# Mutating a minibinder against pyrimidine/purine nucleoside phosphorylase

The target is pyrimidine/purine nucleoside phosphorylase from Acidovorax ebreus.

Target sequence: MTTEKIDGVSVTTQANVYFDGKCVSHNLTYPDGTKKSVGVVLPATLTFGTGAPEIMECVGGSCEYQLDGTDAWVKVGAGEKFSVPGNSKFNIRVTEAFHYICHYG

Starting binder sequence: LEEVLRLVDELERRAPPEYRADFEAFRRRLRAAGRRGWRATVRPVPRERYLELDIFVYDPDGQRHQIAQIRISPSGEVTAKRVQELQ

Backbone model:
């Protein structure tokens, strides 16, 4: 149902810390050079920007997201994913810790 | 970059004081970018009821990173929020 483990990757040990600690992630590098990250968003409403397109995969908790230029907030639960276009941004609101894998590109 | 810092200071004067921490974060991000030689820009985006100002910094590879979304209402009131990019 949800991804519990990722094996065989290099983890960058220094975390990315966003919004004064409301979101924390670690970068992963796969043997073939593919990059992802795993992280947690704590209860908050935050705005994240994108360079490359991203796919956010929920591996625990839940969130609601709102793509830039839209009014709708969409619920995302365990095992679900959502896509964000590159060169854009999205709002996320979280009422319980939201655990994720971010896929780039 | 200095012109974007001056704009940030000007916009803060028109914002309610509850946004002070956001404007400090914008200046902190812009100063860090400046120390690295990164460029900064402001992109105006007309919206239905507001003018949105999107502030970006550009890394040496030319990748754009949004740091701020600032809104100016028709009455001239300014609001702001931070934007951070997942890495």
């Amino acid at each position: 149902m949800t991804t519990e483990k990722i094996d065989g990757v290099s983890v960058t040990t220094q975390a990315n810390v966003y919004f004064d600690g409301k979101c924390v992630s670690h970068n992963l590098t796969y043997p073939d050079g593919t990059k992802k990250s795993v992280g947690v968003v704590l209860p908050a409403t935050l705005t994240f920007g994108t360079g490359a397109p991203e796919i956010m995969e929920c591996v625990g908790g839940s969130c609601e997201y709102q793509l830039d230029g839209t009014d709708a907030w969409v619920k995302v639960g365990a095992g679900e994913k959502f896509s964000v276009p590159g060169n854009s941004k999205f709002n996320i609101r979280v009422t319980e810790a939201f655990h994720y894998i971010c896929h780039y590109g | 970059l200095e012109e974007v810092l001056r704009l940030v200071d000007e916009l803060e004067r028109r914002a309610p004081p509850e946004y002070r921490a956001d404007f400090e974060a914008f200046r902190r991000r812009l100063r860090a970018a400046g120390r690295r030689g990164w460029r900064a820009t402001v992109r105006p985006v007309p919206r239905e009821r507001y003018l949105e100002l999107d502030i970006f910094v550009y890394d040496p590879d030319g990748q754009r990173h949004q740091i701020a979304q600032i809104r100016i209402s028709p009455s001239g009131e300014v609001t702001a929020k931070r934007v951070q990019e997942l890495q």

However believable they look, the structures and binding effects described here are computed predictions, and none has been measured.

## Ala25Arg

Problem: The starting binder is the current lead. Its Ala25, in the second helix, has no lasting contact with the target. What happens with arginine here?

Solution: The result is a large predicted loss, and the binder cannot be placed reliably on the target. Interface contacts do not explain this. A long, charged side chain may disturb the binder's own fold.

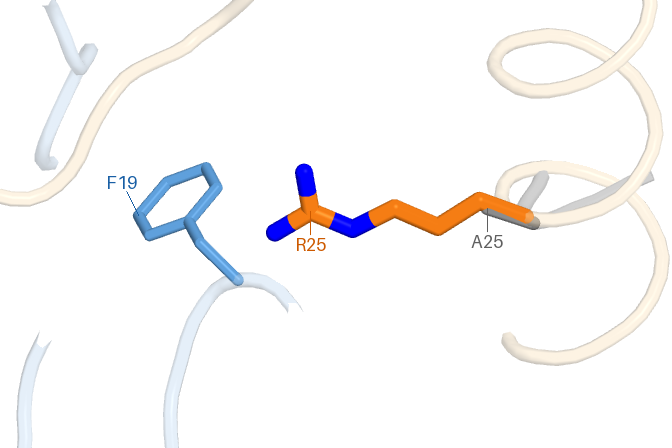
Ala25Arg laid onto the earlier design's pose, with the old side chain in gray, the new one in orange and target Phe19 in blue. In every panel, a dashed line is a polar contact in that particular model; only those that persist from model to model count as bonds in the text.

## Leu86Ile

Problem: Leu86, in the binder's C-terminal loop, rests against target Tyr18, Phe48 and Met56. How does its isomer isoleucine compare?

Solution: The modelled interaction gets weaker, and the binding arrangement becomes uncertain. Isoleucine is similarly hydrophobic but branches closer to the backbone, a shape that may fit this pocket poorly.

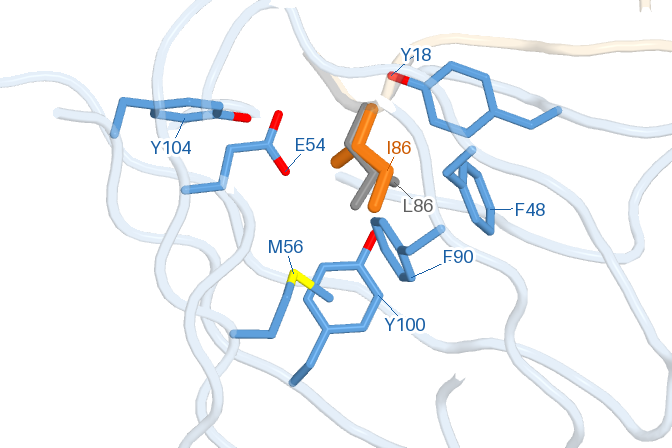
Leu86Ile among target residues including Tyr18, Phe48, Met56 and Phe90.

## Arg82Glu

Problem: Arg82, on the binder's fourth strand, forms a salt bridge with target Asp20. What does reversing its charge do?

Solution: It brings a large predicted gain, and this design becomes the current lead. Glu82 gives up the salt bridge and lies against target Phe19, while binder Leu86 reaches target Phe90. Hydrogen bonds from binder Arg64 to target Asn87 and from binder Lys81 to target Thr47 disappear. Better seating against the aromatic residues may outweigh the lost polar contacts.

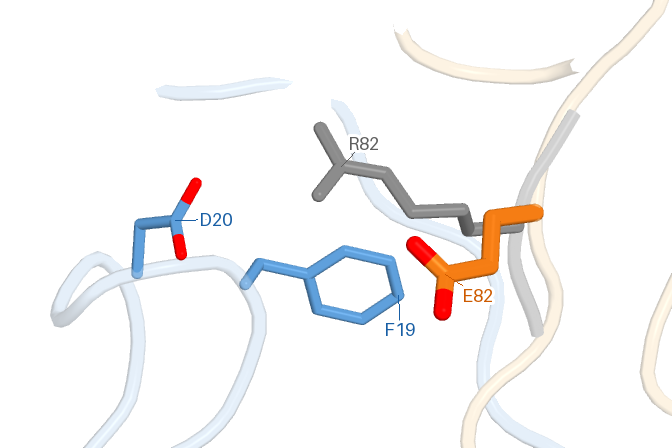
Arg82Glu beside target Phe19 and Asp20.

## Leu86Met

Problem: Binder Leu86 now touches target Tyr18, Phe48, Glu54, Met56 and Phe90, and shares a backbone hydrogen bond with Gly49. How does methionine fare?

Solution: Predicted binding is essentially unchanged, so the current lead keeps leucine. Met86 retains all these contacts except Tyr18, and binder Glu85 settles against target Gly49. Flexible methionine probably fills the pocket about as well.

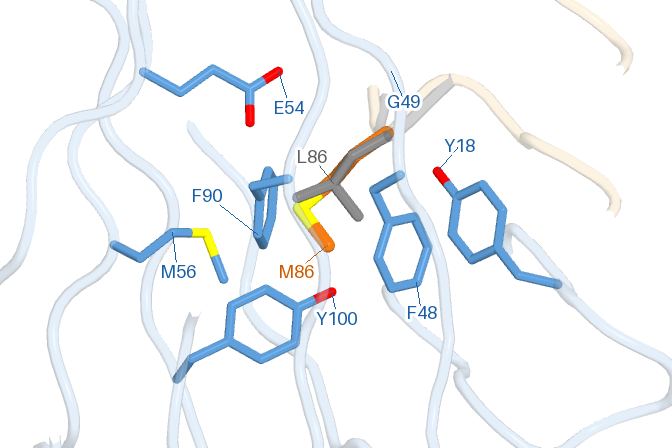
Leu86Met with surrounding target residues, including Phe48, Glu54, Met56 and Phe90.

## Glu85Ser

Problem: Glu85, in the binder's terminal loop, hydrogen bonds to the backbone of target Gly51. What follows from a change to small, polar serine?

Solution: The mutation is computed to be unfavorable. The Gly51 bond goes, as does the bond from binder Gln84 to the backbone of target Phe19. New hydrogen bonds join the Ser85 backbone to target Tyr18 and binder Lys81 to target Thr47, but apparently do not compensate. Serine may be too short to steady the loop.

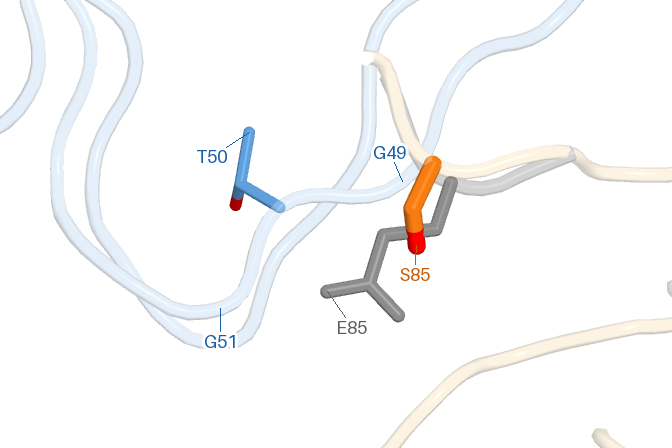
Glu85Ser next to target Gly49, Thr50 and Gly51.

## Arg47Ile

Problem: Arg47, on the binder's first strand, makes a salt bridge with target Asp68 but also sits near the positive target Lys89. What is the effect of uncharged isoleucine?

Solution: The modelled interaction gets much weaker, and no dependable complex emerges. Isoleucine cannot pair with Asp68, and that attraction probably matters more than any repulsion from Lys89.

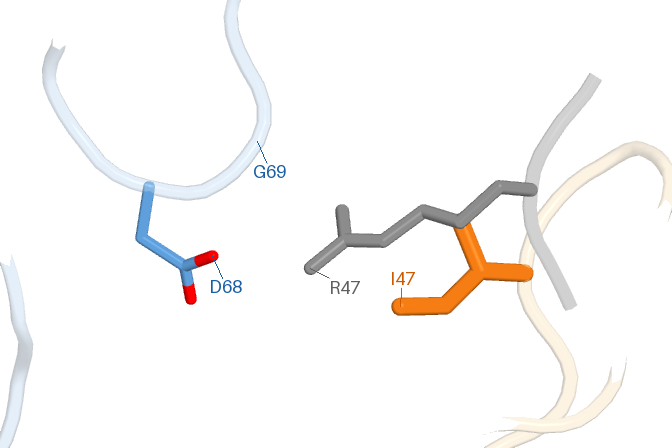
Arg47Ile near target Asp68 and Gly69.

## Glu85Gln

Problem: Binder Glu85 still bonds to the backbone of target Gly51. What happens when its acid group becomes an amide?

Solution: This is computed to be favorable, and Gln85 joins Glu82 in the current lead. Gln85 lies along target Gly49 and Thr50 and hydrogen bonds to the Thr50 backbone. Glutamine keeps the reach that serine lacks while shedding glutamate's charge, which may ease close contact. The bond from binder Lys81 to target Thr47 also returns, but it did so with serine too, making it an unlikely explanation alone.

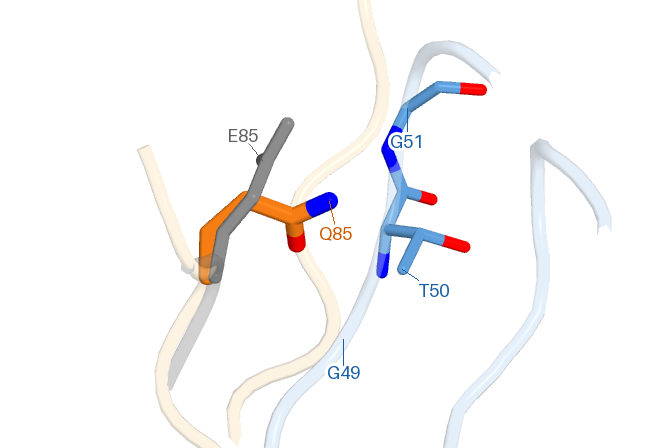
Glu85Gln alongside target Gly49, Thr50 and Gly51.

## Gln84Met

Problem: Binder loop residue Gln84 leans on target Tyr18 and Phe19 and hydrogen bonds to the Phe19 backbone. Its own backbone pairs with those of target Thr47 and Gly49. What does methionine change?

Solution: The modelled interaction stays about level, and the current lead is retained. Met84 loses the Phe19 hydrogen bond but preserves the aromatic contacts and backbone pairing. That bond therefore seems dispensable when a side chain of similar length covers the rings.

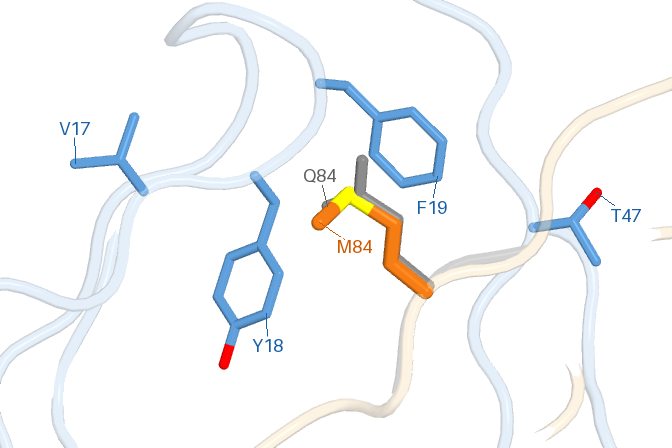
Gln84Met with target Val17, Tyr18, Phe19 and Thr47.

## Gln84Val

Problem: How does shorter, branched valine perform in place of the same binder Gln84, against target Tyr18 and Phe19?

Solution: It produces a predicted loss. Val84 keeps the backbone pairing and touches both rings plus target Phe48, but it lacks the Phe19 hydrogen bond, and binder Leu86 parts from target Phe90. Since methionine manages without that bond, the likelier cause is that valine's branching shifts the loop.

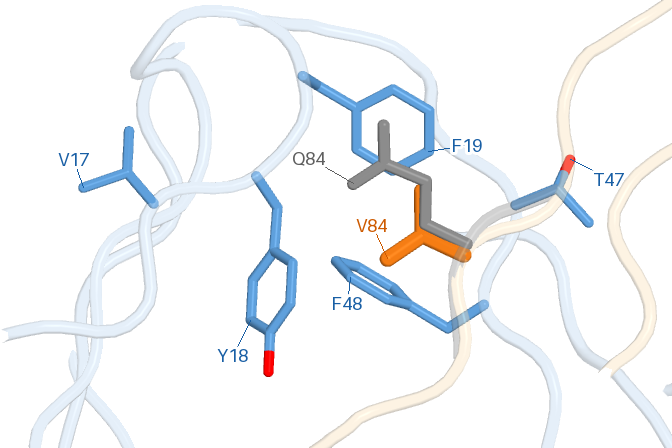
Gln84Val amid target Val17, Tyr18, Phe19, Thr47 and Phe48.

## Gln69Glu

Problem: Gln69, on the binder's third strand, lies against target Lys89. What does a negative charge do here?

Solution: The modelled interaction gets stronger, and Glu69 is carried forward in the current lead. It stays against Lys89 and adds a salt bridge to it. This attraction appears to outweigh both the nearby negative charge of target Asp68 and the loss of the hydrogen bond from binder Gln85 to target Thr50.

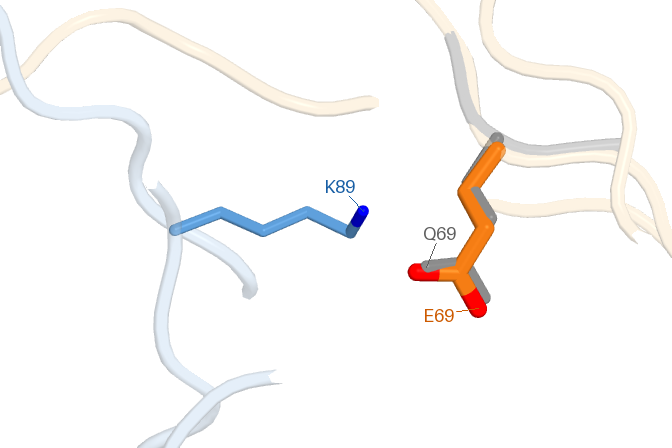
Gln69Glu beside target Lys89.

## Ile55Ala

Problem: Ile55, on the binder's second strand, makes no persistent target contact. Does trimming it to alanine matter?

Solution: The mutation is computed to be roughly neutral and is not kept. Ala55 does not engage the target either, and the modelled complex seems to tolerate the smaller side chain.

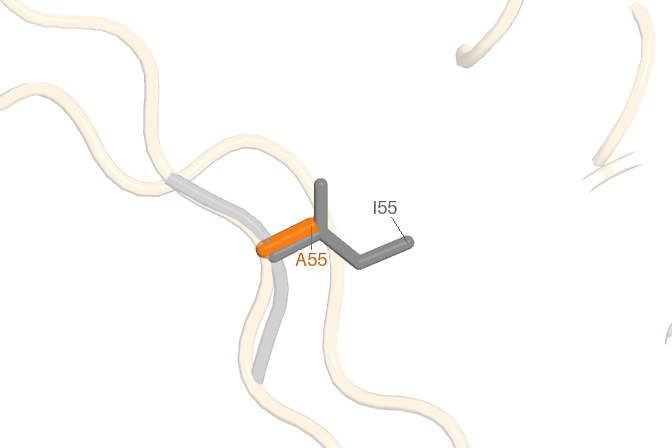
Ile55Ala, with no target residue near enough to be drawn.

## Val83Asn

Problem: Val83, at the start of the binder's terminal loop, sits against target Thr47 and Phe48. How does polar asparagine compare?

Solution: A large predicted loss follows, with no well-defined placement of the binder. Burying an amide costs its hydrogen bonds to water, and this patch probably offers too little in return.

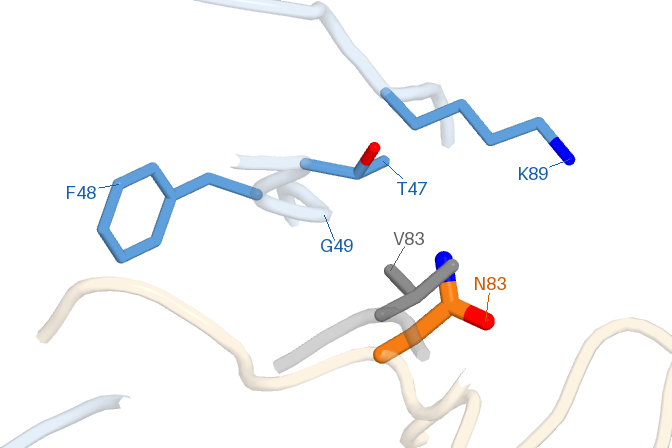
Val83Asn near target Thr47, Phe48, Gly49 and Lys89.

## Lys81Ala

Problem: Lys81, on the binder's fourth strand, runs along target Thr47 and hydrogen bonds to target Asn91. What results from shortening it to alanine?

Solution: The change is computed to be strongly unfavorable, and the bound geometry is left in doubt. Alanine has neither lysine's long hydrocarbon stem nor its amino group, so it presumably sacrifices both contacts.

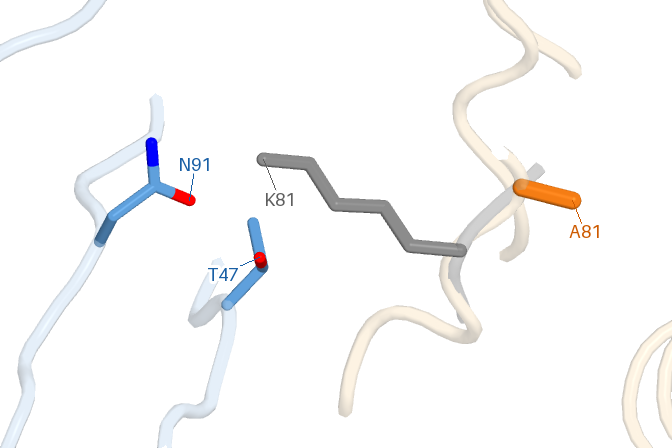
Lys81Ala laid onto the earlier design's pose, with target Thr47 and Asn91.

## Leu86Ala

Problem: Binder Leu86 occupies the pocket of target Tyr18, Phe48, Glu54, Met56 and Phe90, with a backbone bond to Gly49. How does alanine do there?

Solution: The modelled interaction gets weaker. Ala86 touches only Phe48 and loses the backbone bond, although binder Gln85 gains contact with target Thr50. Taken with isoleucine and methionine, this suggests that the pocket prefers a sizeable hydrophobic side chain with no branch next to the backbone.

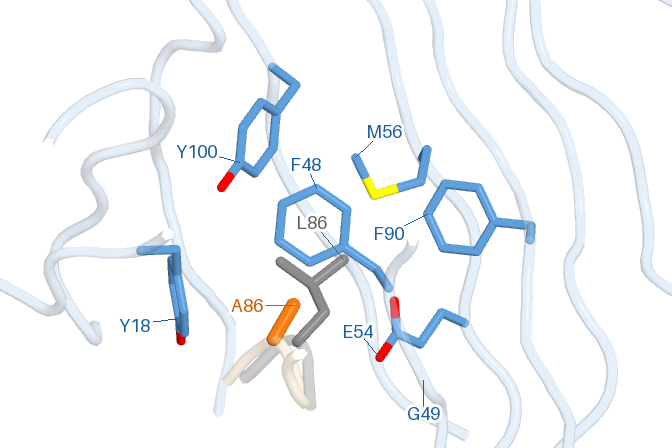
Leu86Ala with target residues including Tyr18, Phe48, Gly49, Met56 and Phe90.

## Gln66Asp

Problem: Gln66, on the binder's third strand, rests against target Lys89. What happens with negatively charged aspartate?

Solution: The design shows a large predicted loss. Asp66 only grazes target Ser88 and Lys89, and binder Glu69 no longer nestles against Lys89. Binder Asp54 comes near the like charge of target Asp68, while new contacts link binder Gln63 to target Gly51 and the binder Arg64 backbone to target Asn87. Aspartate may be too short, and another acid may unsettle an already acidic cluster.

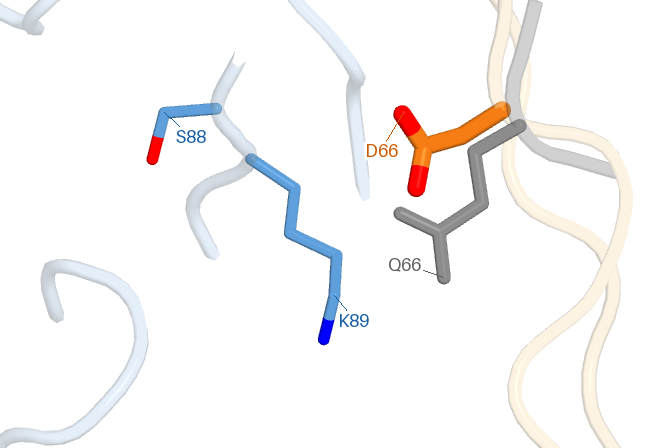
Gln66Asp next to target Ser88 and Lys89.

## Arg64Pro

Problem: In the current lead, Arg64 on the binder's third strand hydrogen bonds to the backbone of target Asn87. What does proline do in its place?

Solution: Predicted binding hardly moves, so arginine stays. Pro64 makes only faint contact with Asn87, suggesting that the hydrogen bond contributes little. Proline often disrupts strands, but seems tolerated here.

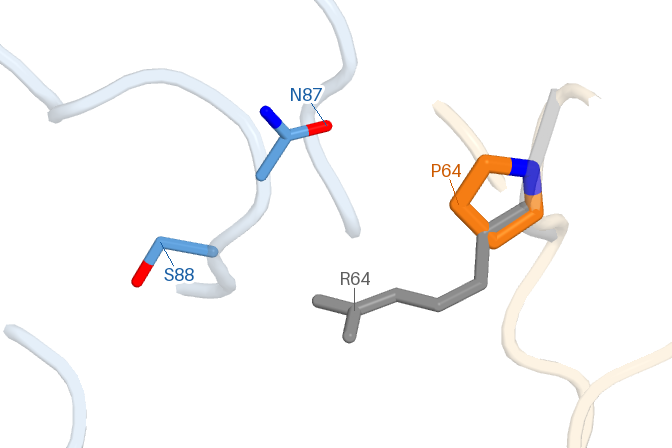
Arg64Pro near target Asn87 and Ser88.

## Arg82Glu/Glu85Gln/Gln69Glu

The best design overall combines these three mutations. It shows a large predicted gain over the start, and its interface is modelled with confidence.

Final binder sequence: LEEVLRLVDELERRAPPEYRADFEAFRRRLRAAGRRGWRATVRPVPRERYLELDIFVYDPDGQRHQIAEIRISPSGEVTAKEVQQLQ

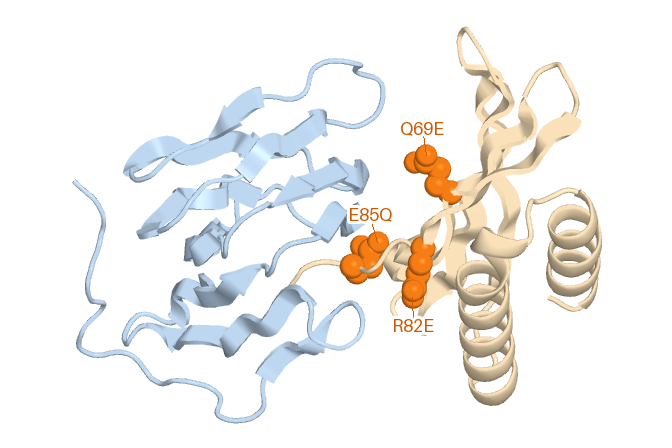
The whole final complex, with the target in pale blue, the binder in pale orange and the Arg82Glu/Glu85Gln/Gln69Glu side chains as orange spheres.

## What this target wants from a binder

The predictions favor a terminal loop anchored through its backbone, with binder Gln84 and Leu86 pairing along target Thr47 and Gly49, and binder Gln87 bonding to target Tyr18, Ser37 and Tyr104. Within that loop they favor hydrophobic valine at 83, glutamine or methionine at 84, neutral glutamine at 85, and leucine or methionine at 86. Just before it, they prefer Lys81 reaching target Thr47 and Asn91, and glutamate over arginine at 82, beside target Phe19.

At the charged patch, the predictions favor binder Arg47 opposite target Asp68, and binder Glu52, Asp54 and Glu69 around target Lys89, with neutral Gln66 alongside. Binder positions 55 and 64 appear more forgiving.

The computed results argue against branching next to the backbone at binder positions 84 and 86, short side chains at 81, 85 and 86, polar asparagine at 83, aspartate at 66, losing the positive charge at 47, and bulky arginine at 25.